Q: The target is a thioesterase from Nocardia, with this sequence: MTFSVPVTVRGYELDVNGHLNQAVYHQYAEHARWEVMRAAGLVPDKIRLSGLGPVVLESTVKHLRELHLGDEVTVTCETEWGEGKVFRMRQRIIKLDGTVSAEFDVVLGLMDLTARKLVPNPTERFLELVDSGEVLGLRRGGHAAGR

The starting design is a 64-residue minibinder: PPRLKWIEITVRVFNPYDGDDDDDYLKGVEVTVKSDSDDEEAREYLEEVRRRVKDYYERRPRLF

Here is the predicted structure of the unmutated complex.
Amino acid sequence: MTFSVPVTVRGYELDVNGHLNQAVYHQYAEHARWEVMRAAGLVPDKIRLSGLGPVVLESTVKHLRELHLGDEVTVTCETEWGEGKVFRMRQRIIKLDGTVSAEFDVVLGLMDLTARKLVPNPTERFLELVDSGEVLGLRRGGHAAGR
Amino acid sequence: PPRLKWIEITVRVFNPYDGDDDDDYLKGVEVTVKSDSDDEEAREYLEEVRRRVKDYYERRPRLF
């Protein structure tokens, strides 16, 4: 099952034409990223104690269908692990009827917050930091599943 | 706002990481916006969108 969180569009999030403000879509995507990390056990205490935190390096979103007041959507997170310093998330904002409102491709790194540098092996470091990697797809398609 | 079929927004978040990895990281946030239309009304709307998205990312802590 793909991780997802529900969101209902609120009135103060609309532009003058009654459509969800474009910048707010990024807030919905960020909310889902916080929630998937929390579900994996990467809570603020672990960030503080380890000195490591995920950071967004690049985000590309394609808007396909506008949202209106009271629309109920889900925001999905599918994480893809690789061999380099970055990992990726695909996120979608989906209406209850299955209409895809937006698609995100997000490039992230794991930052050593003291050194202010990306760690070279985020997959291995995430396996050490989280309580459960399953919600993040660790060990299912990841190259470094042996940690 | 004009009727657009799609809008694509790319945000490159400038993190404080020094460019040791041969990346040419800019200081700050870069935002580009594209759509299915190049007419003047679309360009004006997209510039407003670009500014709002840039402001959102610039107000955020760089973590997450």

Where do they meet?

A: Binder residues 7 to 13 form a strand that pairs with the target strand running from L57 to H63. The binder's helix lies against target Q22, H26, Q27 and E30, and its tail reaches target W34 and P54. All structures and binding effects here are computed rather than measured, and may be mistaken.

Q: Binder R62, in the tail, only grazes target V55. Would you be able to tell me whether R62Y damages the interface?

A: No, it likely benefits binding, and this mutant becomes the working design. The tyrosine rests on target V55, M111 and L113, while binder L63 gains a backbone hydrogen bond with target V56 and binder F64 loses one with target P54. An aromatic ring probably suits this hydrophobic patch better than a charged group.

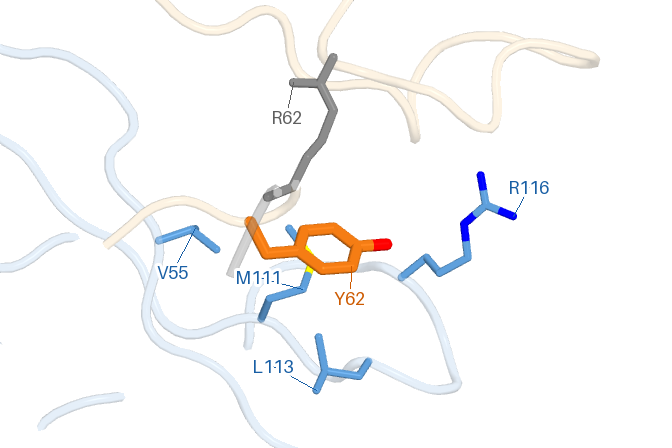
R62Y is shown with target V55, M111, L113 and R116, the old side chain in gray, the new in orange and target residues in blue. Throughout, dashed lines are the polar contacts of just the one model drawn; some don't hold up in repeat predictions, and the text doesn't count them.

Q: Binder I9, in the strand, touches target V61 and H63 and shares a backbone hydrogen bond with V61. Does I9V weaken binding?

A: No, it is predicted to strengthen it, so V9 joins the working design. Valine keeps both interactions with target V61 but gives up H63, and binder Y25 picks up target L57 and M111. A smaller side chain may let the strand settle more comfortably.

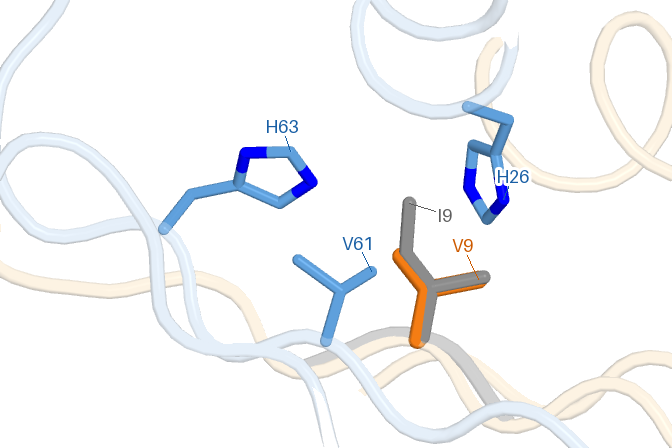
I9V is shown with target H26, V61 and H63.

Q: Binder T10 lies against target E58 and hydrogen-bonds to target T60. Does T10V leave binding unchanged?

A: Yes, about unchanged in the prediction, so T10 stays. Valine touches target T60 without the hydrogen bond, suggesting that the hydroxyl contributes little.

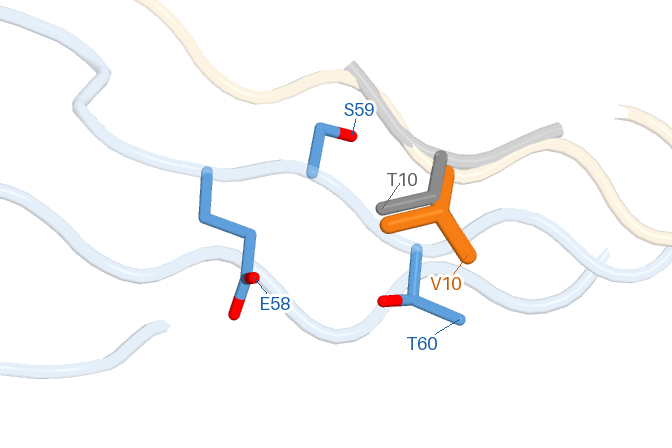
T10V is shown with target E58, S59 and T60.

Q: Binder K5, in a loop, hardly reaches target H63 and L64. Does K5L damage the interface?

A: No, binding likely holds, and the working design keeps K5. Leucine makes equally little contact, so its hydrophobic surface presumably goes unused.

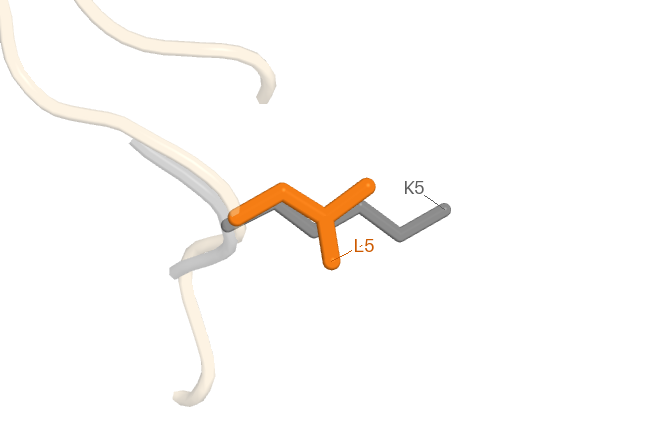
K5L is shown with no target residue near enough to draw.

Q: Binder R12, in the strand, lies against target E58 and forms a salt bridge with it. Does R12K weaken binding?

A: No, predicted binding looks unaffected, and R12 remains. Lysine still touches target E58 but loses the salt bridge, which therefore seems dispensable.

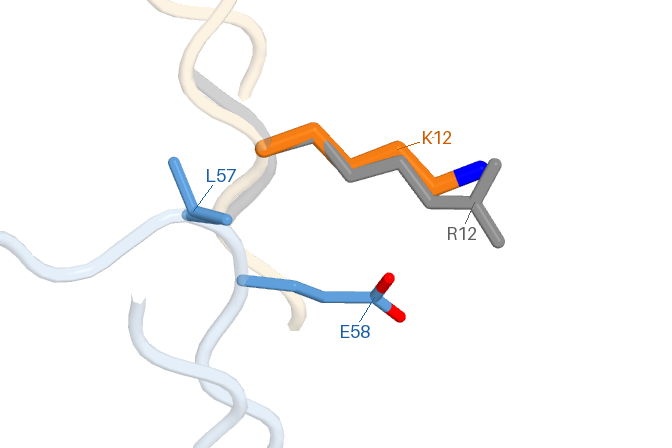
R12K is shown with target L57 and E58.

Q: Binder Y45, in the helix, just brushes target Q22. Does Y45F leave binding unchanged?

A: Yes, the prediction is much the same, and Y45 is kept. Phenylalanine makes no lasting target contact, and the missing hydroxyl apparently had little to do.

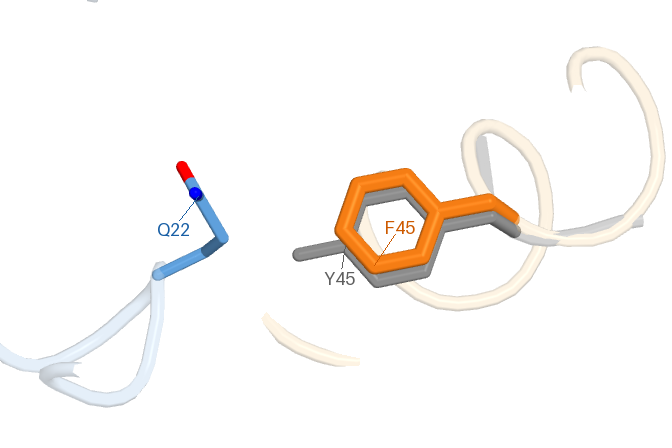
Y45F is shown with target Q22.

Q: Binder V9 meets target V61 through both backbone and side chain. Can you tell me whether V9S damages the interface?

A: No, binding likely holds, though V9 stays. Serine keeps only the backbone bond, while binder D23 and D24 gain contacts around target R116. Either those compensate, or strand pairing matters more here than side-chain packing.

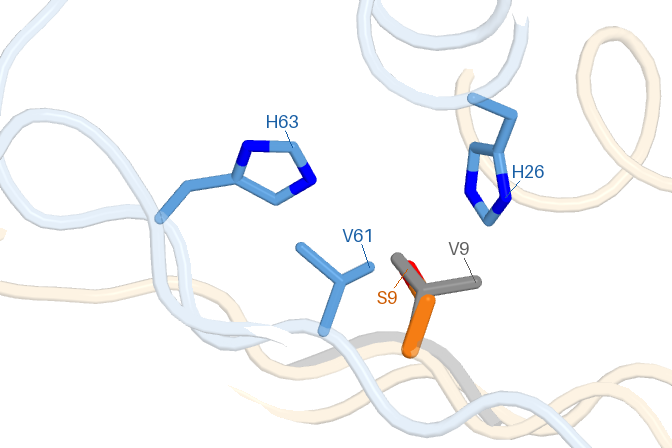
V9S is shown with target H26, V61 and H63.

Q: Binder F64, the terminal residue, now nestles among target R33, W34, M37, P54 and L108, its backbone hydrogen-bonded to R33. Does F64Y weaken binding?

A: Yes, it is predicted to, so F64 remains. Tyrosine packs only against target P54, and the backbone bond moves to target W34. Binder Y62 also loses target V55 and M111. This largely hydrophobic pocket probably has no place for the added hydroxyl.

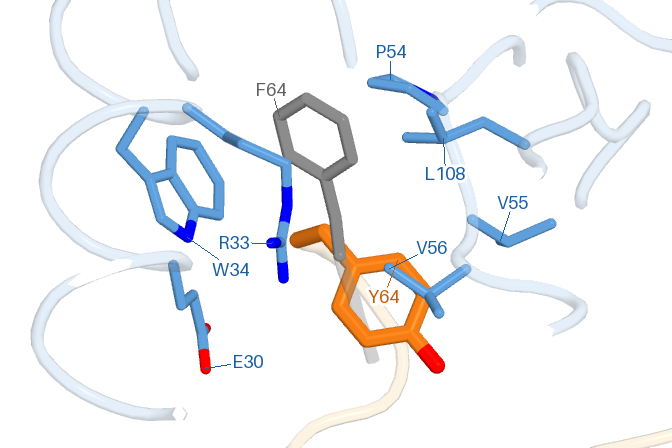
F64Y is shown with target E30, R33, W34, P54, V55, V56 and L108.

Q: Back at binder V9, against target V61, does V9Y leave binding unchanged?

A: No, predicted binding goes down, and V9 is retained. Tyrosine keeps the backbone bond, touches target H26, V61 and H63, and hydrogen-bonds to target Q22 and H63. However, binder Y25 and L63 lose packing. Serine loses that too without harm, so the likelier problem is the ring's bulk.

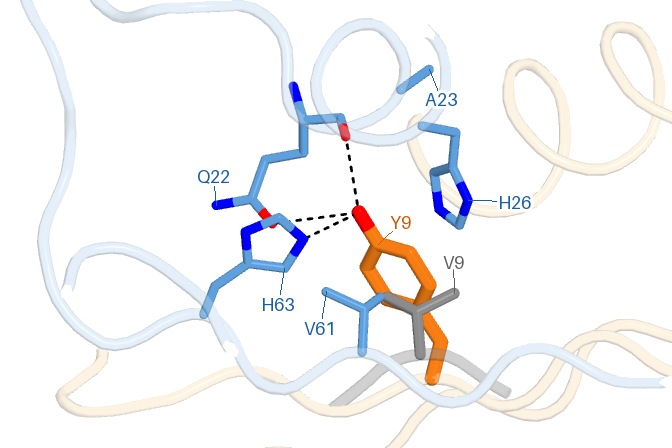
V9Y is shown with target Q22, A23, H26, V61 and H63.

Q: Binder Y56, in the helix, leans on target H26 and Q27 and hydrogen-bonds to target E30. Does Y56L damage the interface?

A: No, it likely benefits binding, and L56 enters the working design. Leucine gives up the hydrogen bond and sits against target A23 and Q27. In a binder loop, D24 engages target R116 and K117, and L26 reaches target M111. Leucine may fit the target helix more snugly, though the loop could also contribute.

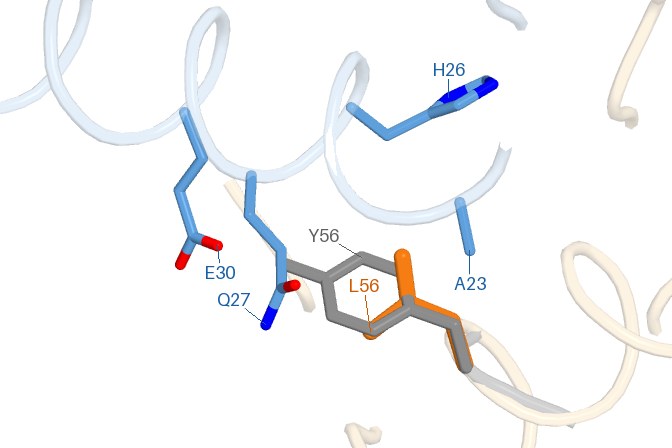
Y56L is shown with target A23, H26, Q27 and E30.

Q: Binder Y62 covers target V55, M111 and L113. Does Y62D weaken binding?

A: Yes, severely in the prediction, so Y62 stays. The binder shifts, the aspartate ends up near the negatively charged target E30, and even the distant binder P1 and I7 lose contacts. Lost hydrophobic packing and charge repulsion probably both play a part.

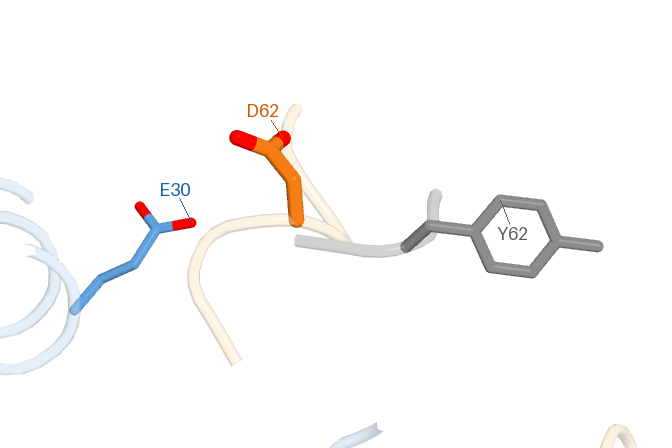
Y62D is shown with target E30, the old binder laid onto the new pose.

Q: Binder Y17, in a loop, has no consistent contact with the target. Does Y17E leave binding unchanged?

A: Yes, essentially unchanged as modelled, and Y17 is kept. Glutamate finds no partner either, which probably explains why so different a side chain is tolerated.

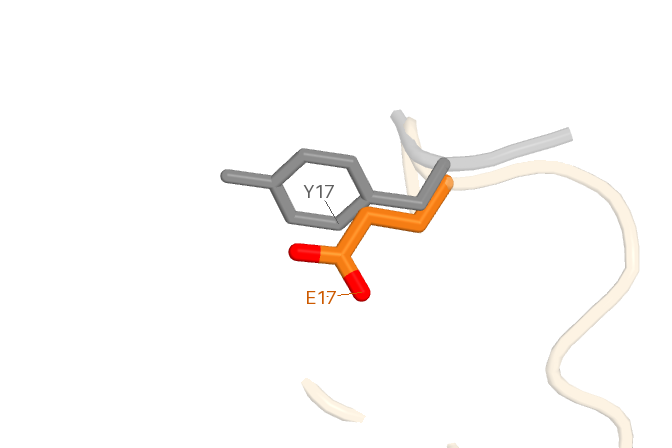
Y17E is shown with no target residue near enough to draw.

Q: Binder T10 still touches target E58 and hydrogen-bonds to target T60. With binder L56 now in place, does T10V damage the interface?

A: No, binding likely holds again, and T10 remains. Valine touches both target residues, and binder R12 recovers a salt bridge with target E58. Matching threonine's shape appears to be enough.

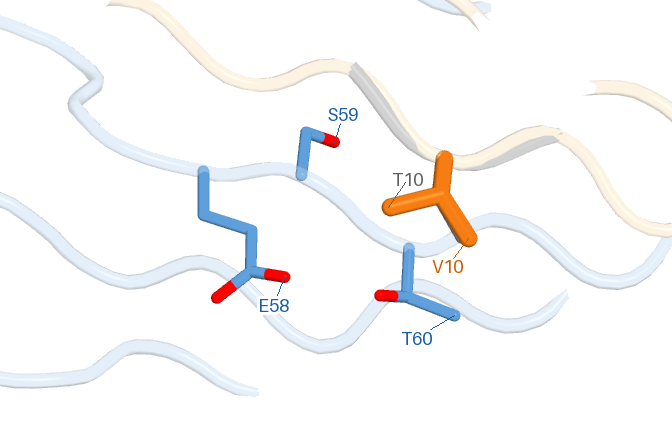
T10V is shown with target E58, S59 and T60.

Q: Binder K5 still only skims target H63 and L64. Does K5R weaken binding?

A: No, computed binding looks unaffected, so K5 stays. Arginine engages them no better than lysine or leucine, suggesting that this position is peripheral.

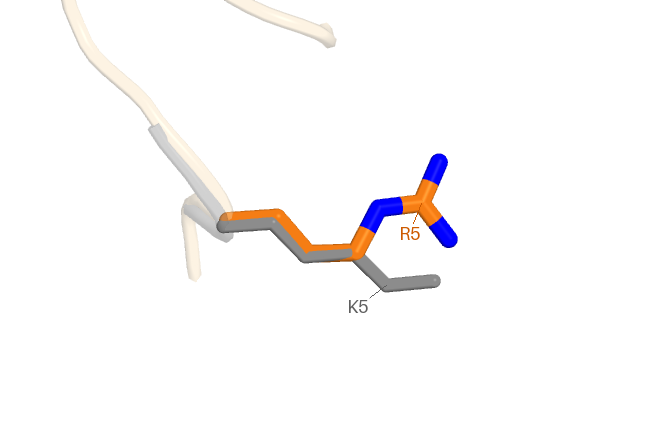
K5R is shown with no target residue near enough to draw.

Q: Binder V49, in the helix, rests against target Q22. Does V49Y leave binding unchanged?

A: No, binding is expected to go down, and V49 is kept. Tyrosine touches target Q22 and H63 and hydrogen-bonds to target H26 and H63, but binder L56 loses target A23. Despite its new bonds, the large ring may prop the helices apart.

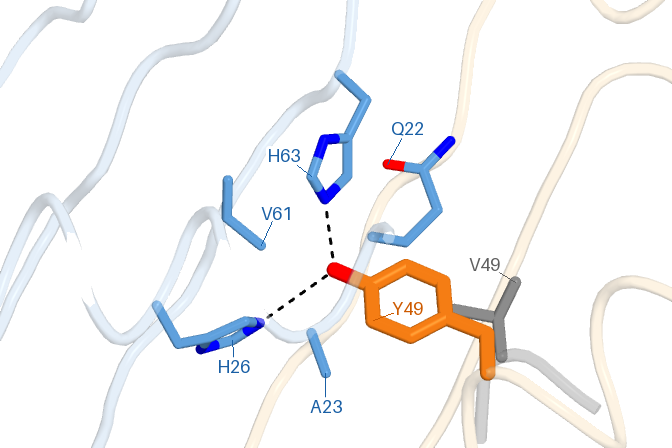
V49Y is shown with target Q22, A23, H26, V61 and H63.

Q: At that same contact with target Q22, would V49I damage the interface?

A: No, binding likely holds, and the working design keeps V49. Isoleucine makes the same contact, so there seems to be room for one extra carbon but no reward for it.

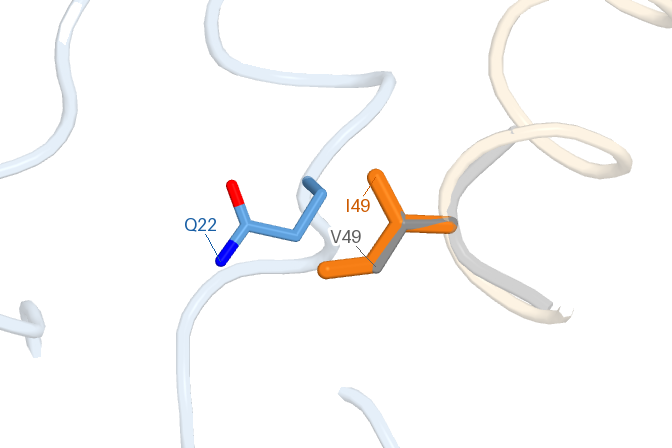
V49I is shown with target Q22.

Q: Binder L56 sits against target A23 and Q27. Does L56I weaken binding?

A: Yes, it does in the prediction, so L56 stays. Isoleucine keeps target A23 but misses Q27. Branching nearer the backbone probably shortens its reach, and it also suits a helix less well.

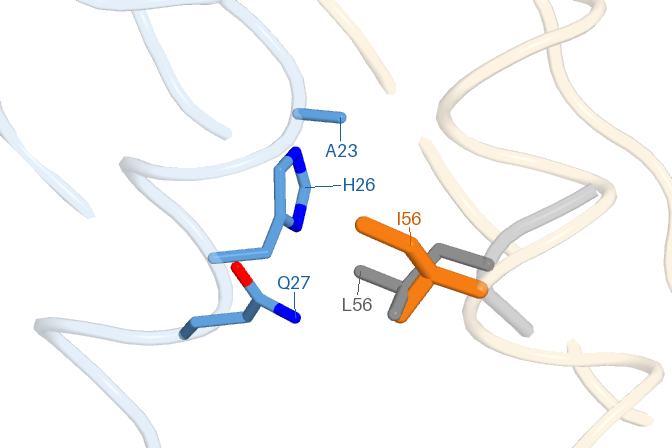
L56I is shown with target A23, H26 and Q27.

Q: Returning to binder Y62, on target V55, M111 and L113, does Y62V leave binding unchanged?

A: No, predicted binding goes down, and Y62 remains. Valine scarcely reaches target P54, V55 and L113, and binder D24 loses its hold on target residues 116 to 118. Taken with arginine and aspartate, this suggests that the patch needs a side chain both large and hydrophobic.

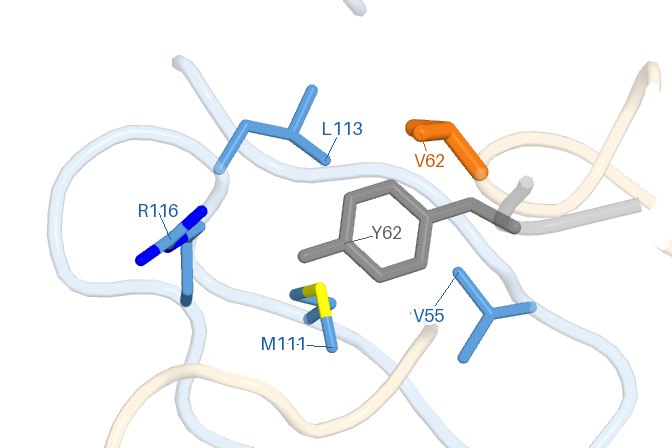
Y62V is shown with target V55, M111, L113 and R116.

Q: Binder Y57, in the helix, touches target H26 and V56 and hydrogen-bonds to H26. Does Y57T damage the interface?

A: Yes, binding likely suffers badly, so Y57 is retained. Threonine makes no stable target contact, and binder D24 again lets go. The short side chain probably cannot span the gap, though this mutant cannot separate the value of tyrosine's ring from that of its hydrogen bond.

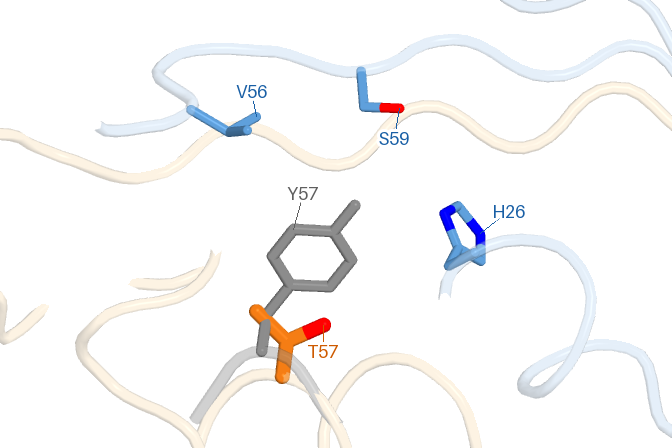
Y57T is shown with target H26, V56 and S59.

Q: Which design comes out best overall?

A: The one carrying R62Y+I9V+Y56L, which is predicted to bind far better than the start and has a confidently modelled interface. Its sequence is: PPRLKWIEVTVRVFNPYDGDDDDDYLKGVEVTVKSDSDDEEAREYLEEVRRRVKDLYERRPYLF

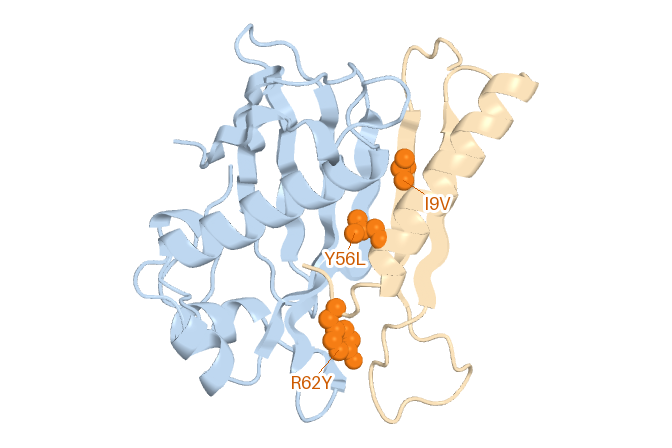
The final complex is shown with the target in pale blue, the binder in pale orange and side chains that differ from the start as orange spheres.

Q: What does this target want from a binder?

A: The predictions favor three aromatic anchors on the binder: Y57 against target H26 and V56, Y62 over target V55, M111 and L113, and F64 in the pocket around target W34. At binder position 56, leucine suits target A23 and Q27 better than tyrosine or isoleucine does.

The binder strand pairs with target L57 to H63 through its backbone, with a small side chain such as valine or serine favored at binder position 9. Binder position 49 takes valine or isoleucine against target Q22. Binder positions 5, 10, 12, 17 and 45 tolerate the substitutions tried.

The predictions argue against shrinking binder residue 57 or 62, putting a charge at 62, adding a hydroxyl at 64, or placing tyrosine at 9 or 49, where extra hydrogen bonds do not appear to repay the bulk.